User: The target is flagellar protein FliL from Alteriqipengyuania halimionae: MAAYLMGGDHAGSDTDGEHGDTSGEGTDVALVAVEPLLVNLRTNDGQARFLKLRILLAAESPDDVETIETKLPLIIDRYQPFLRELRPEDLAGSAAVYRLKEELILRAADAVGKGVVADVLIQDLIQQ

The starting nanobody, numbered sequentially along its chain, is: QVQLVESGGGPVEAGGSLRLSCAASGRTDDLLAFAWFRQAPGKEREFLSVLLWGSGSTSIADSVKGRFTMSRDPAKITVYLQMNGLKPEDTAVYYCAALREPKSTVYHLPTADDDWGQGTQVTVSS

All structures and binding effects here are computed, not measured.

The first trial combines Leu32→His in CDR1 with Glu101→Arg and Tyr107→Phe in CDR3. Leu32 grazes the target's Leu56 and Gln123, Glu101 hydrogen-bonds to Gln123, and Tyr107 rests against Leu31 and Leu56 while pairing backbones with Leu31. Is this variant worse at binding than the parent sequence?

Model: Yes, it is predicted to be far worse, with no reliable placement on the target. Reversing the charge at binder position 101 may cost its hydrogen bond, but any of the three mutations could be responsible.

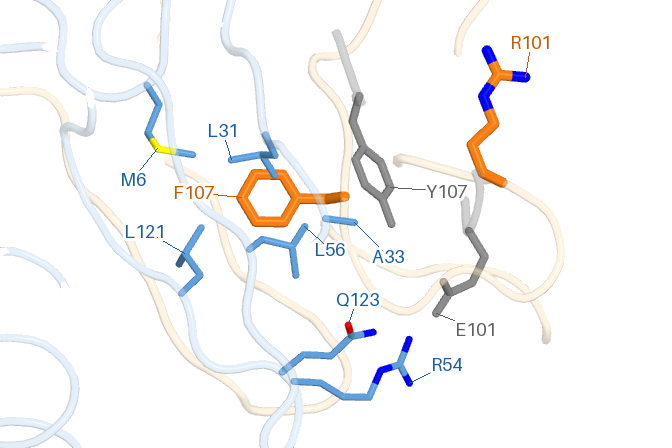
Tyr107→Phe and Glu101→Arg laid onto the parent's pose near target Leu31, Leu56 and Gln123, with old side chains gray, new ones orange and target residues blue. Throughout, dashed lines are the polar contacts of just the one model drawn; a bond that most other predictions lack is treated as absent in the text.

User: In CDR2, Ser57 lightly touches the target's Lys101, Leu121 and Ile122. Would Ser57→Arg hurt how the binder sticks?

Model: Yes, it's predicted to hurt badly, leaving the pose uncertain. A long, positive side chain beside the target's positive Lys101 probably brings repulsion and crowding.

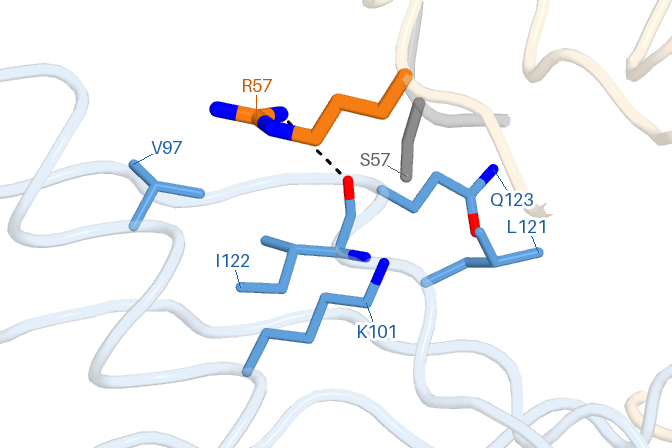
Ser57→Arg with target Lys101, Leu121 and Ile122.

User: Ser59, also in CDR2, hydrogen-bonds to the target's Asp119 and sits against Leu121. Is binding worse or better with Ser59→Asn?

Model: Far worse in the prediction, and no dependable pose emerges. Asparagine can donate hydrogen bonds too, but its larger amide may not fit where serine's short hydroxyl reaches Asp119.

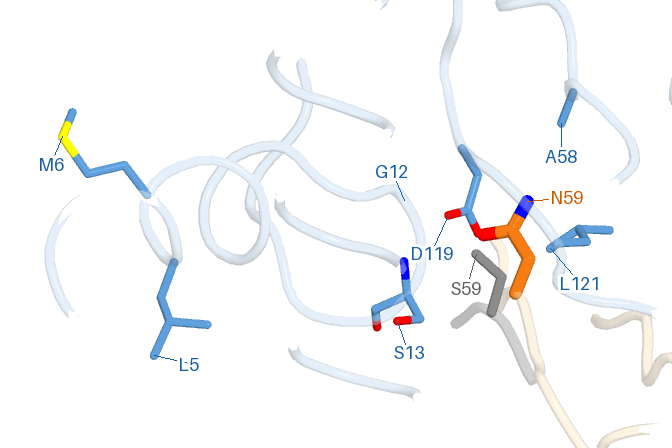
Ser59→Asn with target Asp119 and Leu121.

User: Leu52 in CDR2 lies against Leu121 and Gln123 on a target strand. Does Leu52→Tyr undermine what the parent sequence does well?

Model: Yes, it severely undermines predicted binding, and the complex is no longer well defined. A rigid ring may be a poor match for the space leucine fills.

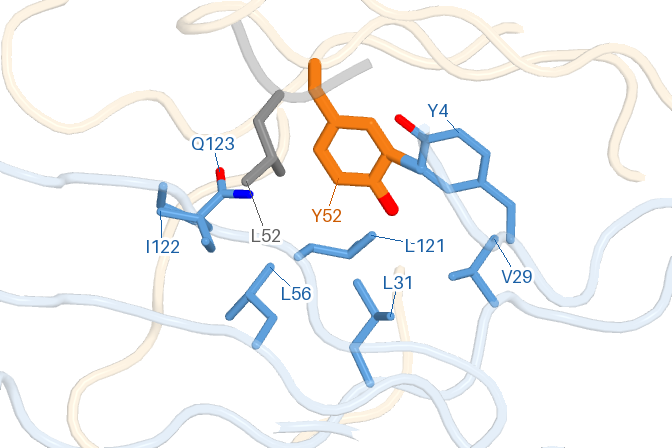
Leu52→Tyr with target Leu56, Leu121 and Gln123.

User: At that same contact with Leu121 and Gln123, does Leu52→Pro help or hurt?

Model: It is predicted to hurt, clearly though less drastically than tyrosine, again without a trustworthy pose. Proline lacks leucine's reach and constrains the backbone, so it may lose contact and distort the loop.

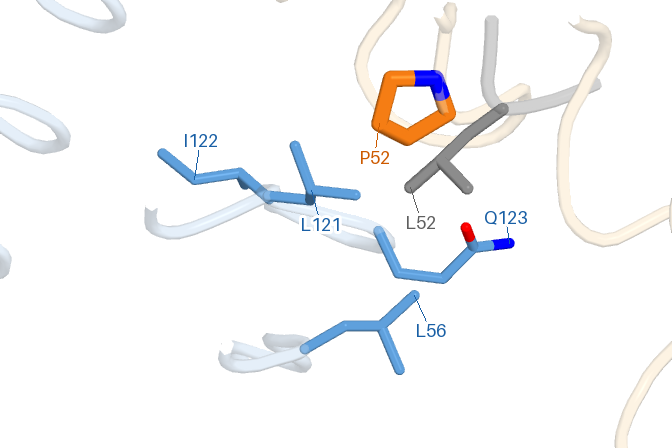
Leu52→Pro with target Leu121 and Gln123.

User: Now Leu52→Tyr comes with His108→Thr and Leu109→Ile in CDR3. His108 brushes the target's Val29, Ala30, Pro62 and Val65, while Leu109 meets Val29 through side-chain contact and backbone pairing. Does this variant bind worse than the parent sequence?

Model: Yes, it is expected to bind far worse, with no clear docking position. Tyr52 does similar damage alone, so the CDR3 mutations offer no rescue, and their own effects remain unknown.

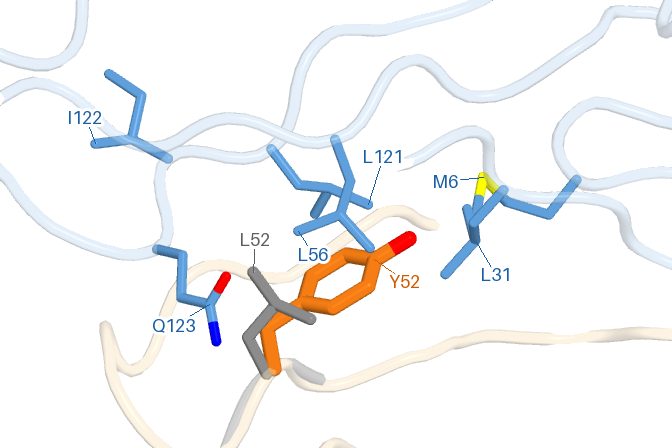
Leu52→Tyr from the combined variant, laid onto the parent's pose near target Leu121 and Gln123.

User: Val50 in CDR2 only skims the target's Leu121. Would Val50→Thr hurt binding?

Model: Yes, a large loss is predicted, and the placement becomes unreliable. So light a contact hardly explains that. Threonine has nearly valine's shape, so perhaps its hydroxyl is unwelcome in a nonpolar spot supporting the loop.

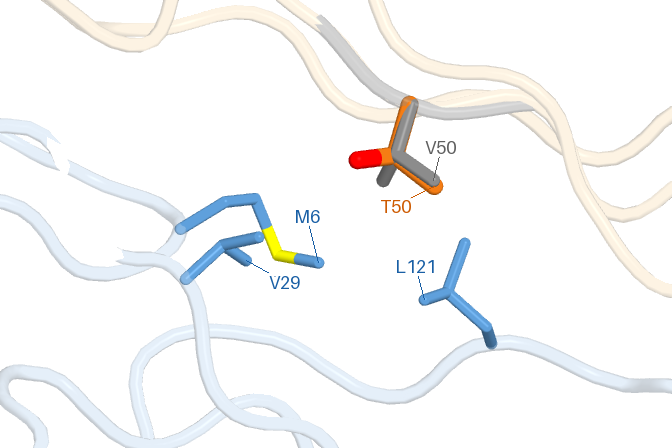
Val50→Thr laid onto the parent's pose near target Val29 and Leu121.

User: Returning to Leu52, against the target's Leu121 and Gln123, is binding worse or better with Leu52→Phe?

Model: Far worse, as modelled, with no convincing pose. Phenylalanine lacks tyrosine's hydroxyl yet also fares badly, which suggests that the ring's bulk and shape are the trouble.

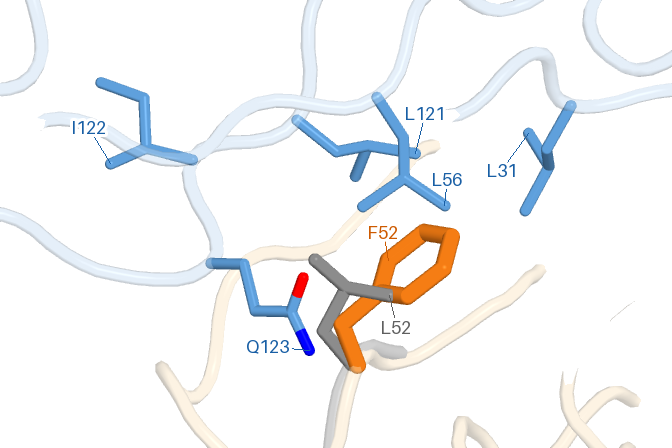
Leu52→Phe with target Leu56, Leu121 and Gln123.

User: Val106 in CDR3 leans on Val65 and Glu69 of a target helix. Does Val106→Thr undermine the parent sequence's binding?

Model: No, it is predicted to keep pace. The pose shifts, and Thr106 hydrogen-bonds to Glu69 in place of valine's nonpolar contacts, plausibly an even trade. The starting design remains the parent sequence.

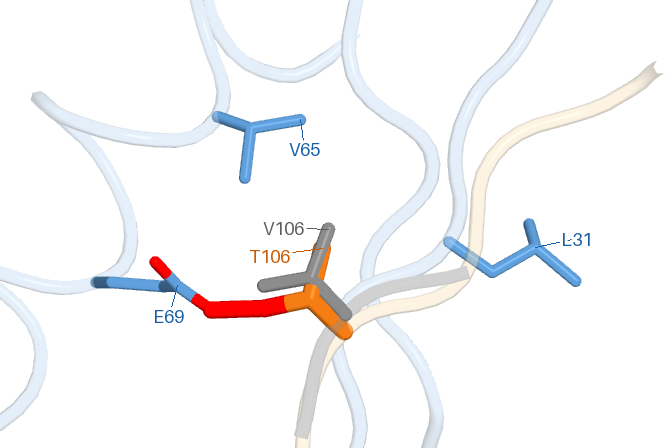
Val106→Thr with target Val65 and Glu69, the old binder laid onto the new pose.

User: Does Ser57→Asp help or hurt, where the serine just grazes the target's Lys101, Leu121 and Ile122?

Model: It helps greatly in the prediction. In a shifted pose, Asp57 forms a salt bridge with Lys101, settles against Lys101 and Leu121, and hydrogen-bonds to the backbone of Ile122. A short, negative side chain appears to suit both the lysine and the exposed backbone, which also fits arginine's poor showing. This variant becomes the parent sequence.

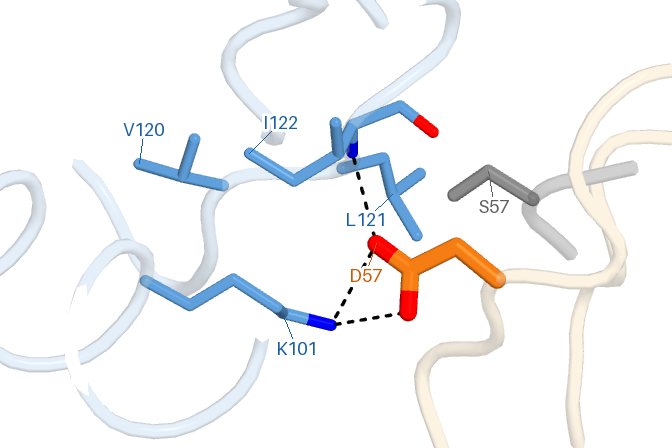
Ser57→Asp with target Lys101, Leu121 and Ile122.

User: The next trial joins Leu32→Ile, Ser59→Lys and Tyr107→His. Leu32 skims the target's Gln123, Ser59 bonds to Asp119 and touches Leu121, and Tyr107 contacts Leu31 and Leu56. Is the variant worse at binding than the new parent sequence?

Model: Yes, it is predicted to be worse. Ile32 still only skims Gln123. Lys59 lies against Ala58 and Leu121 but has no bond to Asp119, and His107 keeps just the backbone pairing with Leu31. As the pose moves, binder Glu101 gains a salt bridge with Arg54, Ser55 trades contact with Gln123 for Ile122, and Asp57 slips off Leu121. The losses at binder positions 59 and 107 are plausible causes, though neither is isolated.

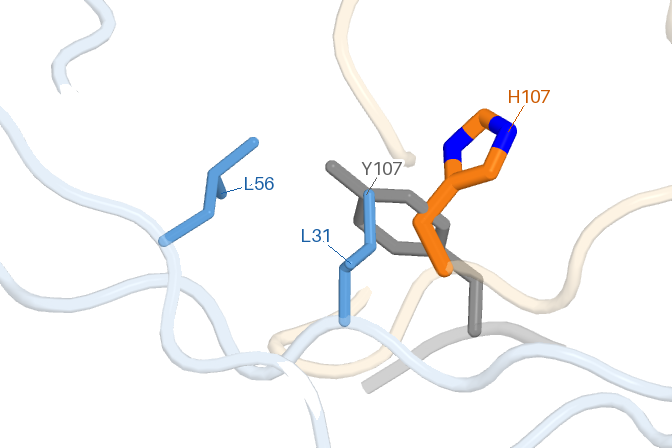
Tyr107→His with target Leu31 and Leu56.

User: What about Leu52→Phe, Val106→Ile and Tyr107→Phe together? The old residues touch the target's Leu121 and Gln123, Val65 and Glu69, and Leu31 and Leu56, respectively. Would this hurt binding?

Model: Yes, it's predicted to hurt a great deal, leaving no credible pose. Phe52 is the likeliest cause, given its effect alone on the starting design, so this says little about the other two.

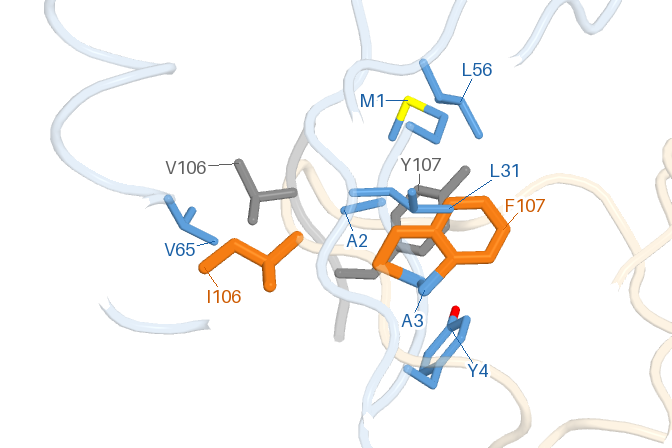
Tyr107→Phe and Val106→Ile with target Leu31, Leu56 and Val65.

User: Leu32 in CDR1 makes only faint contact with the target's Gln123. Is binding worse or better with Leu32→Phe?

Model: Better, by prediction. Phe32 reaches the target's Leu56, while binder Tyr107 loses its contact with that residue as the pose adjusts. The larger ring probably covers this hydrophobic patch more fully than leucine can. Phe32 joins Asp57 in the parent sequence.

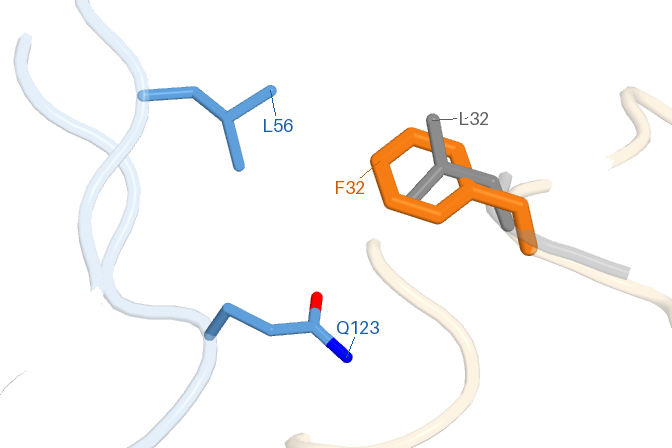
Leu32→Phe with target Leu56 and Gln123.

User: In CDR3, consider Pro102→Ser, His108→Tyr and Pro110→Gly. Pro102 has no lasting target contact, His108 brushes Val29, Ala30 and Val65, and Pro110 grazes Asp28. Do these undermine what the parent sequence does well?

Model: No, they are predicted to build on it. Tyr108 rests on the target's Ala30, Ser102 stays clear, and Gly110 still grazes Asp28. The pose shifts, Tyr107 regains Leu56, and binder Asp62 no longer sits near the like-charged target Glu60. Removing the prolines may let the loop settle better, but no single mutation can take the credit. All three are carried forward.

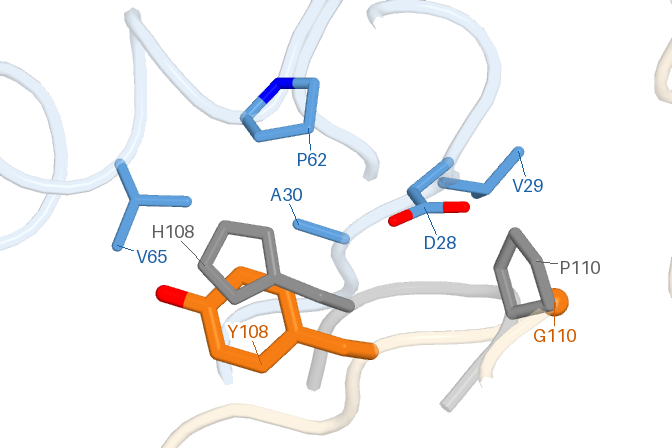
His108→Tyr and Pro110→Gly with target Asp28, Val29 and Ala30, the old binder laid onto the new pose.

User: Another trial combines Asp57→Met, Tyr107→Met and Ala112→Tyr. Asp57 bonds to the target's Lys101 and Ile122 and touches Leu121, Tyr107 pairs with Leu31 and touches Leu56, and Ala112 in CDR3 has no consistent contact. Does the set help or hurt?

Model: It hurts predicted binding, so the parent sequence stays. In an altered pose, Met57 lies against Val97 and Ile122 without the salt bridge or hydrogen bond. Met107 keeps the backbone pairing but loses Leu56, and Tyr112 merely brushes Gly8 and Asp14. Losing Asp57 probably matters, given its earlier benefit, though the other mutations may contribute.

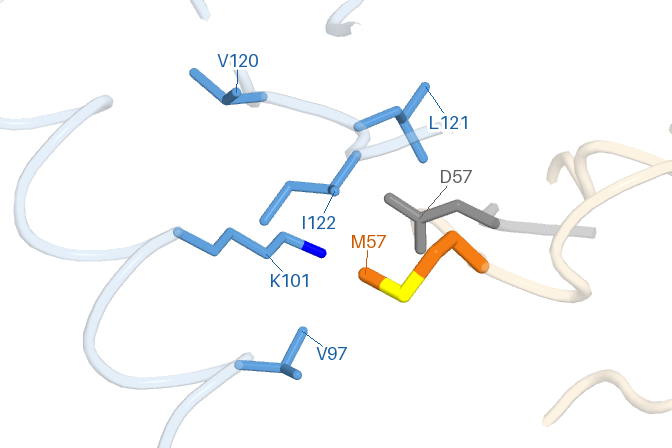
Asp57→Met with target Val97, Lys101 and Ile122.

User: Tyr108 now rests on the target's Ala30. Is the Tyr108→Ser variant worse at binding than the parent sequence?

Model: No, it is predicted to be about equivalent, and Tyr108 is kept. Ser108 only grazes Val29 and Ala30, and with a shift in pose, binder Thr105 loses its hydrogen bond to Glu69. The ring therefore seems dispensable, so its contact with Ala30 is unlikely to explain the earlier CDR3 gain by itself.

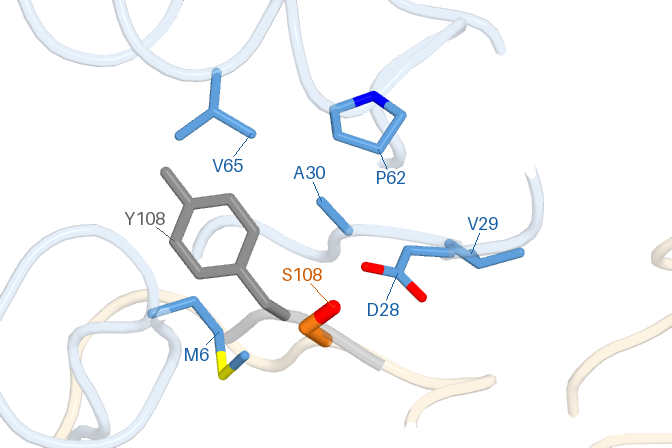
Tyr108→Ser with target Val29 and Ala30.

User: Which design is best overall, and what does this target want from a binder?

Model: The best carries Leu32→Phe, Ser57→Asp, Pro102→Ser, His108→Tyr and Pro110→Gly. It is predicted to bind far better than the start, with a confidently modelled interface.

Its sequence is: QVQLVESGGGPVEAGGSLRLSCAASGRTDDLFAFAWFRQAPGKEREFLSVLLWGSGDTSIADSVKGRFTMSRDPAKITVYLQMNGLKPEDTAVYYCAALRESKSTVYYLGTADDDWGQGTQVTVSS

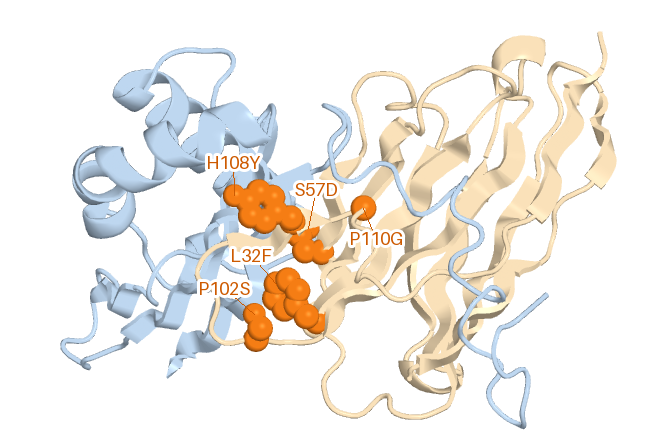
The whole final complex, with the target pale blue, the binder pale orange and side chains that differ from the start as orange spheres.

In CDR2, the predictions favor a short acidic residue at position 57, facing the target's Lys101 and the backbone of Ile122. They favor keeping Ser59 for its hydrogen bond to Asp119, and aliphatic Val50 and Leu52 near Leu121. Ser55 and Thr58, never varied, add hydrogen bonds to Ile122 and Lys101.

Hydrophobic cover for the target's Leu56 is also favored, supplied by the binder's Phe32, Leu52 and Tyr107. In CDR3, Thr105, Tyr107 and Leu109 pair backbones with the target's Ala33, Leu31 and Val29, and framework Phe47 also rests on Val29. Binder position 106 accepts valine or threonine, and 108 accepts tyrosine or serine. Ser102 and Gly110 are supported only as part of their combination with Tyr108.

The predictions argue against arginine at binder position 57, aromatic rings or proline at 52, threonine at 50 and asparagine at 59. Every variant replacing Tyr107 also fares worse, but always alongside other mutations, so keeping it is only a precaution.